# Minibinder variants against a UPF0250 protein

The starting design is a 93-residue helical minibinder that rests helices 1 and 4 against the strands and adjoining loops of its target, the UPF0250 protein SAMN02949497_4546 from Gammaproteobacteria. All structures and binding outcomes here come from computation, and none is measured.

Target sequence: MSHASPLQFPCEFPIKAFGLDNGGFTQLVAEIARRHAPGLDDEAVTSRPSKGGKYLSVTLLIQAENQAQLDAIYRDLSACAEVVMAL

Starting design: SSADDEKLIRMQIAALIKIASMMEKGMSAEEVEEAMKGEVEEIYELAKKSPKAELVFKKFLEYAGDILEYRLTIDEAMDRMDNVSNVLEKLNQ

Predicted starting complex, target first:
């Protein structure tokens, strides 16, 4: 996490995950996030392919209730082999 | 090996995204260079073991420099990731 003002919960917090576009990456990232944010709507999950189409950036707009929830999502994303980086 | 090449590419791509993220958060180029120098050195130590990996590393450094000089966004850095991977793919053909 970069330096920022302390979060005040509840808040809307964007998480970005990057990986190869394998046809299932967006779903995989959303499933991981839903372990800790089961109310995550499909509309809160967006993706952008890289210019050459090889990589996918998935953005999750999390309605975050507390820091532990966000930390758990990041922990599970970091443990996922398909996720190259999570911000 | 092919597995070693894939690991090295992932490290370089993760580093480009990380650099762009730090720049977007307002860090100066000097602060980002200092924060990343250990990771870039580790990448270089692995890359220098083959001429092919060394060429890919030179492209990585070029794109890392572009992010720092022009303060590229994360999306712009992500687009550079394709190019790093494409260099390796061309060398394997």
């Amino acid at each position: 996490m970069s330096h920022a003002s302390p979060l005040q919960f509840p808040c809307e917090f964007p998480i970005k995950a990057f990986g190869l576009d394998n046809g299932g990456f967006t779903q995989l990232v959303a499933e991981i996030a839903r372990r800790h944010a089961p109310g995550l709507d499909d509309e809160a999950v967006t993706s952008r392919p890289s210019k050459g189409g090889k990589y996918l950036s998935v953005t999750l707009l999390i309605q975050a209730e507390n820091q532990a929830q966000l930390d758990a999502i990041y922990r599970d994303l970091s443990a996922c082999a398909e996720v190259v980086m999570a911000l | 090996s092919s597995a070693d090449d894939e690991k090295l590419i992932r490290m370089q791509i993760a580093a480009l995204i990380k650099i762009a993220s730090m720049m977007e958060k307002g860090m100066s180029a000097e602060e980002v260079e200092e924060a990343m120098k250990g990771e870039v050195e580790e990448i270089y130590e692995l890359a220098k073991k083959s001429p092919k990996a060394e060429l890919v590393f030179k492209k990585f450094l070029e794109y890392a420099g572009d992010i720092l000089e022009y303060r590229l966004t994360i999306d712009e850095a992500m687009d550079r990731m394709d190019n790093v991977s494409n260099v390796l793919e061309k060398l394997n053909q």

On helix 1, Ile13 and Ile17 cover a largely hydrophobic surface made of target Phe18, Tyr55, Met85 and Leu87. Helix 4 sets Met78 against the strands, while Asp75, Asp79, Asp82 and Glu89 face the basic stretch from target Arg48 to Lys54.

Residues belong to the binder unless marked as the target's. Each mutant is built on and compared with the baseline, the best design so far, which at first is the starting design.

## The acidic face of helix 4

The first mutant combines I13Y, D75I and D79Q. Ile13 rests on target Tyr55, both aspartates form salt bridges with target Arg48, and Asp79 also hydrogen-bonds to the backbone of target Lys51. What these substitutions produce is much weaker predicted binding. No reliable pose emerges. Removing the charges that pair with the arginine is a plausible cause, though the tyrosine may contribute.

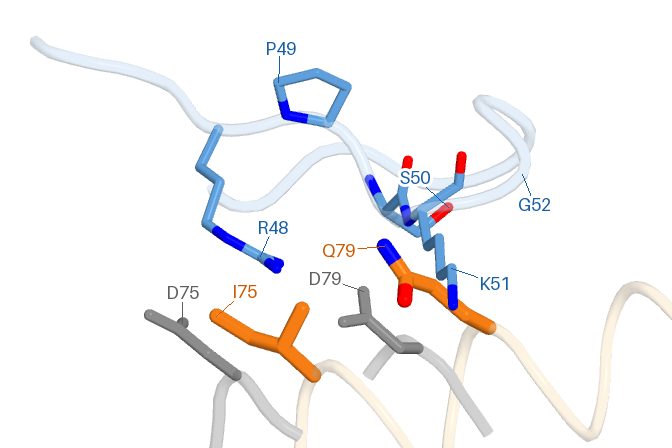
D79Q and D75I laid onto the baseline pose near target Arg48 and Lys51, with old side chains gray, new ones orange and target residues blue. Only one of the repeated predictions is pictured each time, with dashes for its possible hydrogen bonds; some don't hold up in repeat predictions, and the text doesn't count them.

Next come D79A, M81Y and D82P. Asp79 pairs with target Arg48, Met81 touches target Tyr55, and Asp82 hydrogen-bonds to target Ser50 and the backbone of target Lys51 and Gly52. Swap these in and the design ends up a far weaker binder in the model. Its placement is uncertain. Alanine and proline cannot supply the carboxylate contacts, and proline may also distort helix 4.

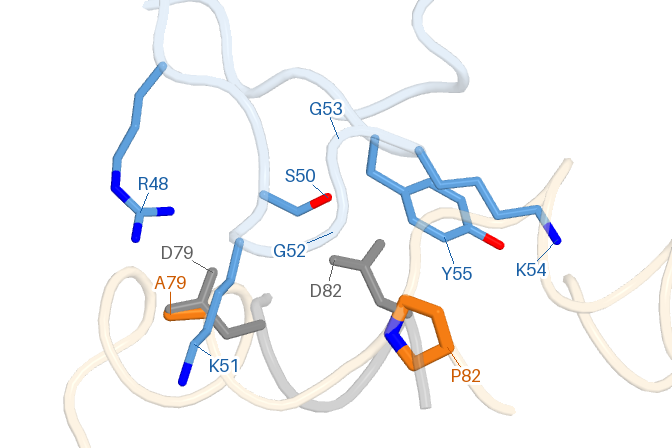
D82P and D79A overlaid on the baseline pose, beside target Arg48 and Ser50 through Tyr55.

I17R, D79K and D82H alter the same two aspartates along with Ile17, which sits against target Phe18, Met85 and Leu87. This mutant is predicted to bind much more weakly than the baseline. There is no dependable pose to inspect, but positive charge is likely unwelcome both on the hydrophobic patch and beside target Arg48.

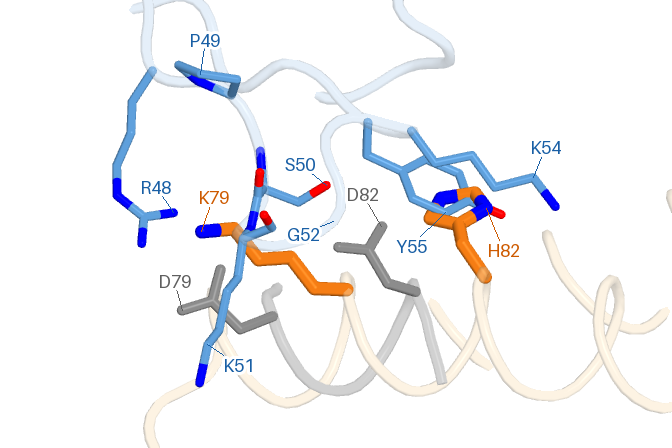
D82H and D79K placed on the baseline pose near target Arg48, Ser50, Lys51 and Gly52.

E89I alone replaces the glutamate that forms a salt bridge with target Lys54. What it produces is weaker computed binding. Ile89 makes no lasting contact with the target, which suggests that the charge pair is useful even at the edge of the interface.

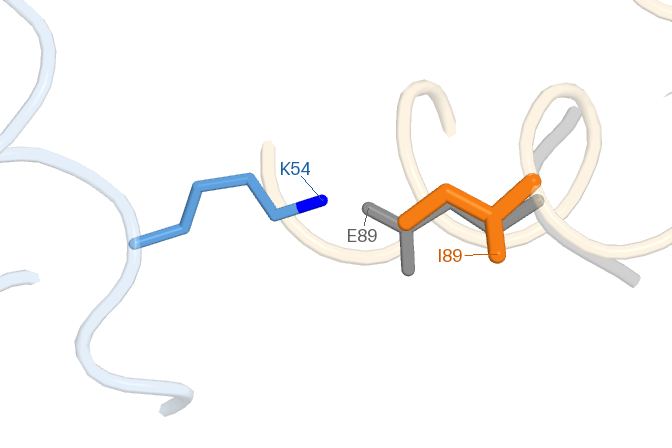
E89I beside target Lys54.

## Position 78 and its surroundings

A14N, M78K and D82W go in together. Ala14 grazes target Val84 and Met85, Met78 lies on target Phe18, Arg48, Ser50 and Ser57, and Asp82 holds the loop around target Gly52. With this set, the design ends up a much weaker predicted binder. The model cannot place it with confidence. Lysine would bring charge into a packed site, and tryptophan cannot accept hydrogen bonds as aspartate does, so either could be responsible.

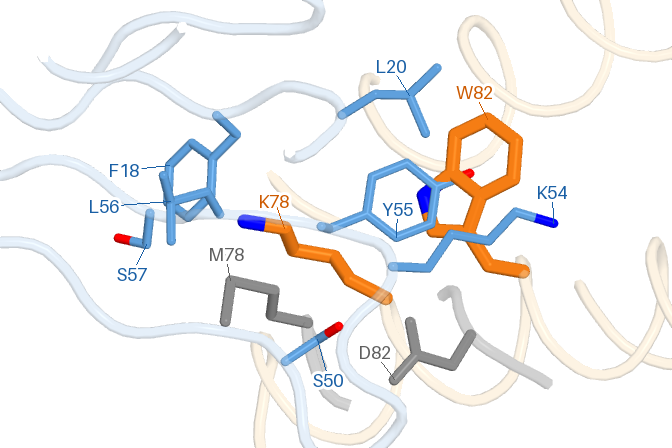
M78K and D82W superimposed on the baseline pose, with target Phe18, Ser50, Tyr55 and Ser57.

M78F changes only that methionine on the target's strands. This mutant is predicted to bind more strongly than the baseline. Phe78 keeps the methionine's partners and adds target Pro49, Tyr55 and Leu56, probably because a broad ring covers this surface more fully. Elsewhere, Ile13 reaches target Val84 and Asp82 meets target Lys54, while Asp75 loses its packing against target Arg48 but keeps the salt bridge. M78F is carried into the baseline.

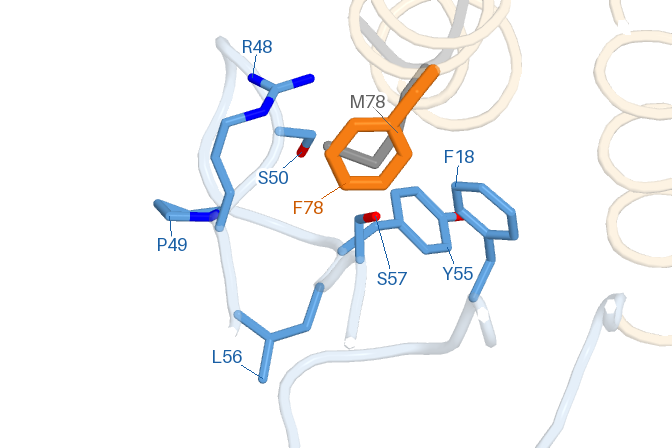
M78F among target Phe18, Arg48, Pro49, Ser50 and Tyr55 through Ser57.

The next mutant carries R10Q, F78M and N86D. Arg10 hydrogen-bonds to the backbone of target Ala81 and Val83 and leans on target Val84. Phe78 covers the strands, and Asn86 hydrogen-bonds to target Lys54. What the trio produces is far weaker modelled binding. Asp86 gains a salt bridge to that lysine, but Gln10 only brushes target Val84, and Met78 misses target Tyr55 and Leu56. The losses at positions 10 and 78 seem to outweigh the new charge pair.

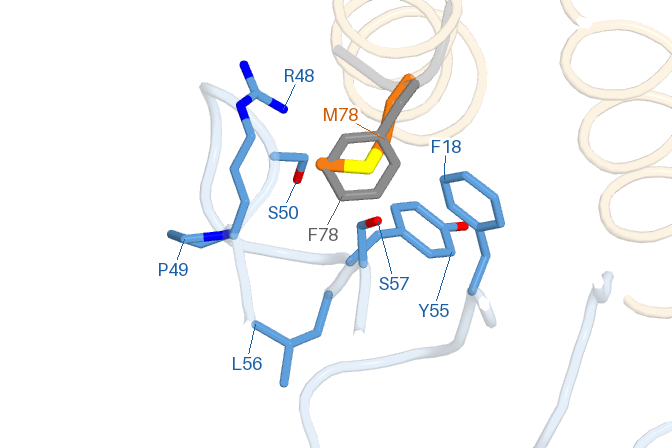
F78M against target Phe18, Ser50, Tyr55 and Leu56.

## Helix 1 and the contacts flanking it

R10G, D75E and D79E replace the arginine that holds the target backbone and both aspartates paired with target Arg48. Swap them in and the expected result is a much weaker binder. Both glutamates keep the pairing, Glu75 adds a salt bridge to target Lys16, and Ala14 settles on target Val84. Gly10, however, hardly touches the target, and Asp82 no longer packs against target Lys54. Losing Arg10 is a likely cost, and glycine may loosen helix 1 as well.

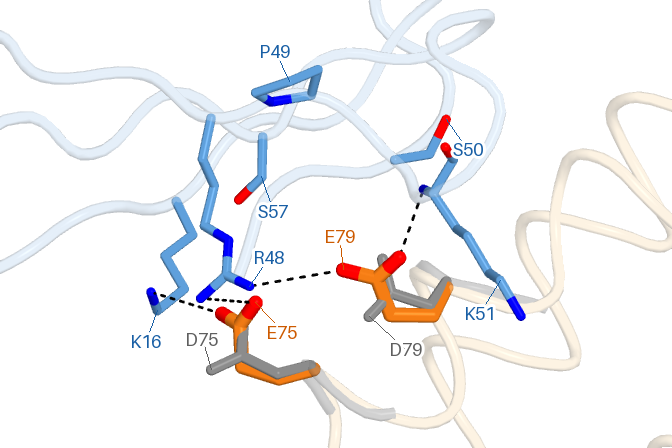
D79E and D75E near target Lys16, Arg48, Ser50 and Lys51.

I17R now appears by itself, at the isoleucine facing target Phe18, Met85 and Leu87. This mutant binds far more weakly than the baseline in the prediction. It has no trustworthy pose, so this substitution alone is enough to upset the modelled complex. Burying a charged group against nonpolar side chains is the probable penalty.

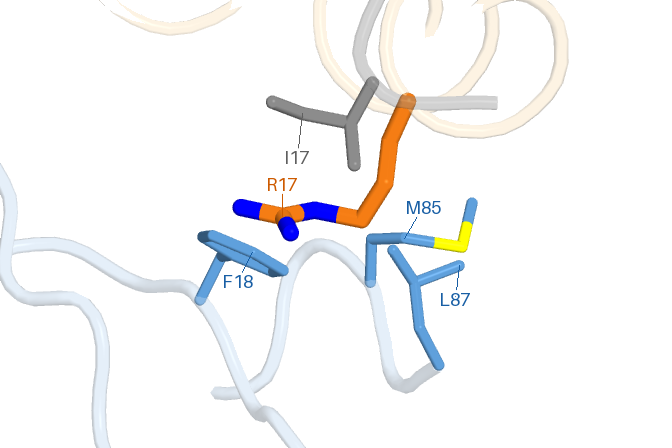
I17R laid onto the baseline pose against target Phe18, Met85 and Leu87.

I17Q and N86R change that same hydrophobic contact and the asparagine bonded to target Lys54. What the pair produces is much lower predicted affinity. The binding geometry is again unresolved. Even a neutral polar group may suit position 17 poorly, although repulsion between Arg86 and the target's lysine could also contribute.

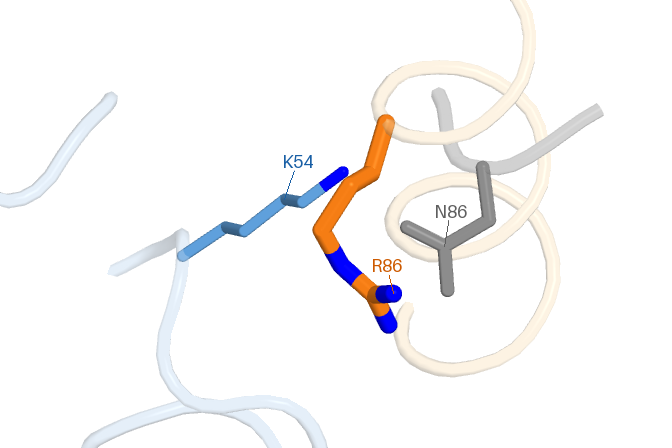
N86R overlaid on the baseline pose next to target Lys54.

I9L and M23L both fall on helix 1, where Ile9 skims target Tyr55 and Met23 has no persistent target contact. Swap in both leucines and the design ends up a far stronger predicted binder. Leu9 still only skims the tyrosine, and Leu23 finds no steady partner. Ser85 now packs against target Tyr55, and Asp82 trades packing on target Lys54 for a hydrogen bond to the backbone of target Lys51. These small shifts do not explain so large a gain, though better helix stability or internal packing might. Both substitutions join Phe78 in the baseline.

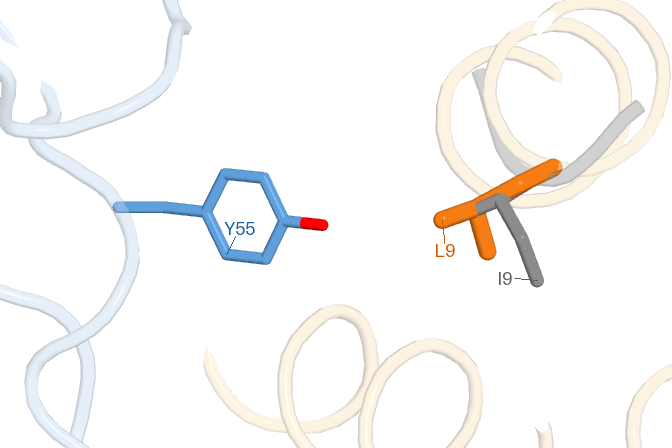
I9L beside target Tyr55.

## Across the two helices

R10K, I74E and D79F span the interface. Arg10 holds the backbone of target Ala81 and Val83, Ile74 touches target Phe18 and Leu87, and Asp79 pairs with target Arg48. This mutant is computed to bind much more weakly than the baseline. Lys10 preserves the arginine's contacts and Glu74 finds target Lys16, but Phe79 gives up the salt bridge. Ala14 and Lys18 gain contact with target Met85, while Ile17 loses it, and both Ile17 and Ser21 leave target Leu87. The missing charge at 79 and the disturbed hydrophobic packing are plausible causes.

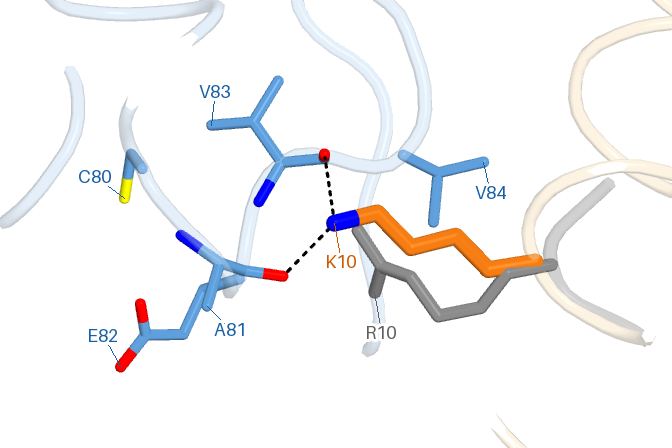
R10K alongside target Ala81, Val83 and Val84.

A14L, F78I and N86M follow. Ala14 lies just within reach of target Val84 and Met85, Phe78 spreads over the strands around target Phe18, and Asn86 bonds to target Lys54. What they produce is far weaker binding in the model. No convincing pose is found. Isoleucine, branched close to the backbone, may fit the site at 78 badly, but its effect cannot be separated from the others.

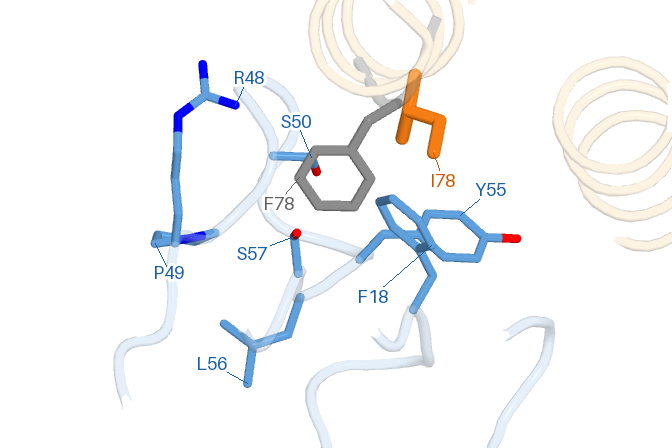
F78I with target Phe18, Arg48, Tyr55 and Ser57.

S85D and E89A alter two partners of target Lys54: Ser85 hydrogen-bonds to it while touching target Tyr55, and Glu89 forms a salt bridge. Put both in and the design ends up a much weaker binder by prediction. Asp85 takes over the salt bridge but loses the tyrosine, Ala89 makes no stable contact, and Ile13 slips off target Val84. Apparently, moving the negative charge along the helix does not replace the original arrangement.

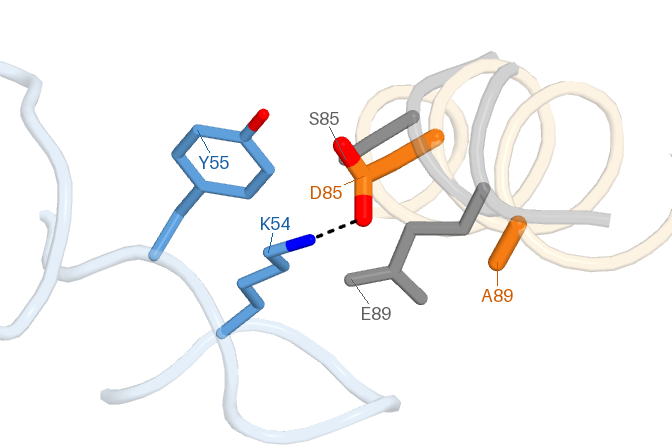
S85D and E89A near target Lys54 and Tyr55.

L9V and A14L change two light contacts, Leu9 with target Tyr55 and Ala14 with target Val84 and Met85. This mutant is expected to bind far more weakly than the baseline. Leu14 now packs against both of its neighbors and Lys18 reaches target Met85, while Val9 stays marginal. Ser85 comes to rest on target Lys54 but loses its hydrogen bond there and its packing on target Tyr55. Extra bulk at 14 may nudge the helices out of position, or valine, a poorer helix former, may destabilize helix 1.

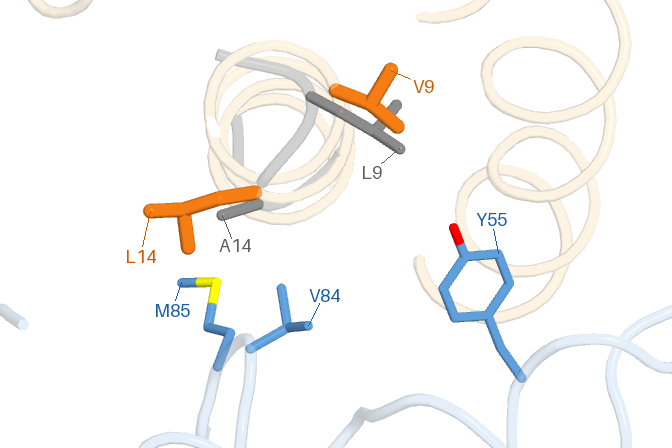
A14L and L9V facing target Tyr55, Val84 and Met85.

## Around target Phe18 and Tyr55

I13F, A53H and F78M arrive together. Ile13 touches target Tyr55 and Val84, Ala53 on helix 3 has no steady target partner, and Phe78 lies across the strands. What this combination produces is tighter predicted binding. Phe13 keeps the isoleucine's contacts and adds target Phe18 and Gly19. Met78 retains the ring's partners except target Arg48 and Pro49, and His53 stays off the interface. Among other shifts, Lys18 meets target Met85, Asp75 packs against target Arg48 again, and Ile74 leaves target Leu87. Since methionine ranks below phenylalanine when 78 alone is varied, Phe13 is a plausible source of the gain, but no mutant isolates it. All three substitutions enter the baseline.

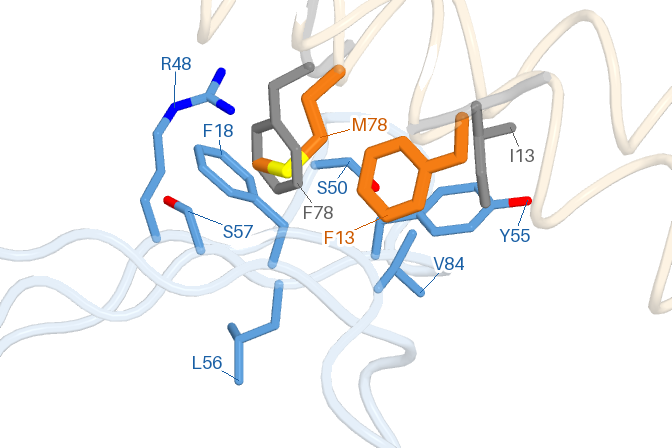
F78M and I13F around target Phe18, Tyr55, Ser57 and Val84.

M78H replaces the methionine now resting on target Phe18, Ser50, Tyr55, Leu56 and Ser57. Swap in histidine and the design ends up a far weaker modelled binder. The pose shifts, and His78 holds no consistent contact with the target. A ring alone seems insufficient here, and histidine is probably too polar for a site that accepts methionine and phenylalanine.

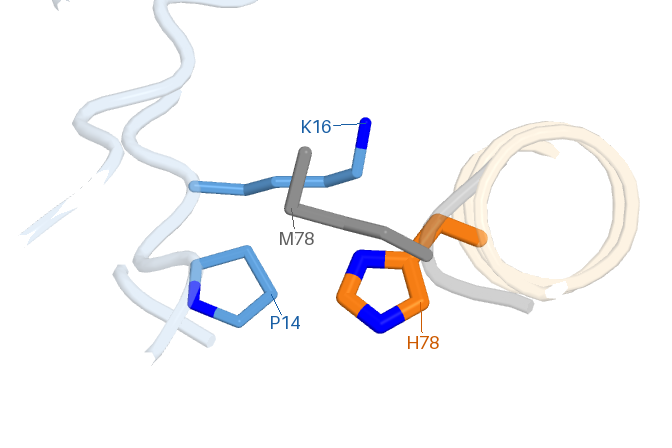
M78H, with the baseline binder laid onto the mutant's pose, near target Pro14 and Lys16.

I17V and M81L keep both positions hydrophobic. Ile17 spans target Phe18, Met85 and Leu87, and Met81 touches target Tyr55. This mutant is predicted to bind much more weakly than the baseline. Leu81 still meets the tyrosine, and Ser85 packs there too, but Val17 reaches only target Phe18, and Lys18 loses target Met85. Valine looks too short for the patch, although a cost from Leu81 cannot be excluded.

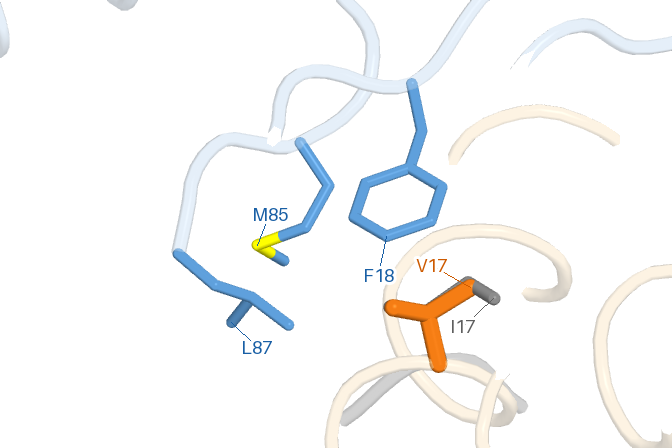
I17V opposite target Phe18, Met85 and Leu87.

L9V, F13L and D82G involve both contact helices. Leu9 grazes target Tyr55, Phe13 covers target Phe18, Gly19, Tyr55 and Val84, and Asp82 hydrogen-bonds along the loop from target Ser50 to Lys54. What they produce is much weaker computed binding. Val9 packs against the tyrosine and Glu6 reaches target Leu20, but Leu13 loses target Phe18 and Gly19, and Gly82 makes none of the loop hydrogen bonds. Target Tyr55 also loses its packing with the binder's Met81 and its hydrogen bond to the binder's Ser85. The smaller side chains at 13 and 82 probably account for much of the drop.

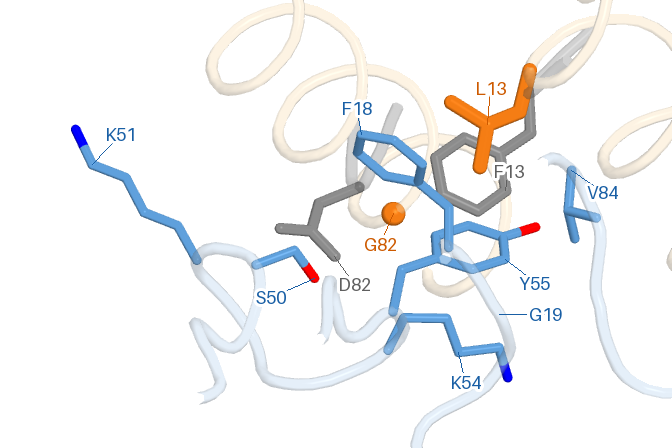
D82G and F13L with target Phe18, Gly19, Ser50, Lys51 and Tyr55.

## The whole interface

The best design of the series carries I9L, I13F, M23L and A53H, with methionine at 78 as in the start. It is predicted to bind far more strongly than the starting design, and its interface is modelled with confidence.

Final design: SSADDEKLLRMQFAALIKIASMLEKGMSAEEVEEAMKGEVEEIYELAKKSPKHELVFKKFLEYAGDILEYRLTIDEAMDRMDNVSNVLEKLNQ

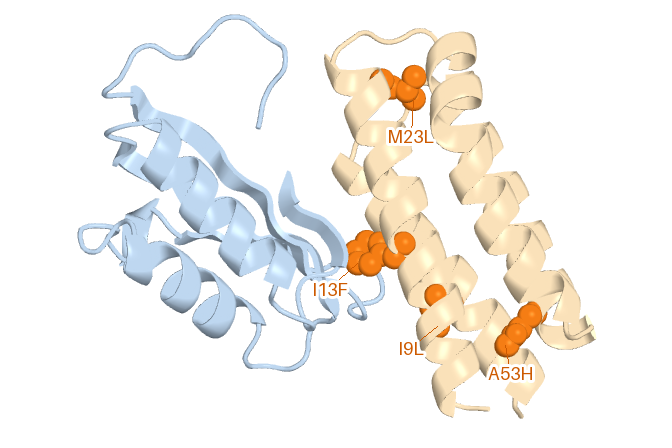
The final complex, with the target pale blue, the binder pale orange and the side chains that differ from the start as orange spheres.

The predictions favor a hydrophobic center over target Phe18, Tyr55, Val84, Met85 and Leu87. The binder supplies it with isoleucine at 17, phenylalanine at 13 and a large nonpolar residue at 78, supported by Ile74 and Met81. Phenylalanine is preferred at 78 alongside Ile13, while the best design pairs Met78 with Phe13, and the two rings together are untested. Leucines at 9 and 23 are favored as a pair despite making little contact.

Around that center, the predictions favor polar groups matched to the target: Asp75 and Asp79 for target Arg48, Asp82 for the loop beginning at target Ser50, and Ser85, Asn86 and Glu89 for target Lys54. Position 10 appears to need a long hydrogen-bond donor such as arginine to reach the backbone of target Ala81 and Val83.

Single substitutions argue against arginine at 17, histidine at 78 and isoleucine in place of Glu89. Combined mutants suggest, less directly, avoiding shorter side chains at 10, 13 and 17, added bulk at 14, and removal of the carboxylates at 79 and 82. In these models, a new salt bridge or extra packing at the rim does not make up for losing the contacts that carry the interface.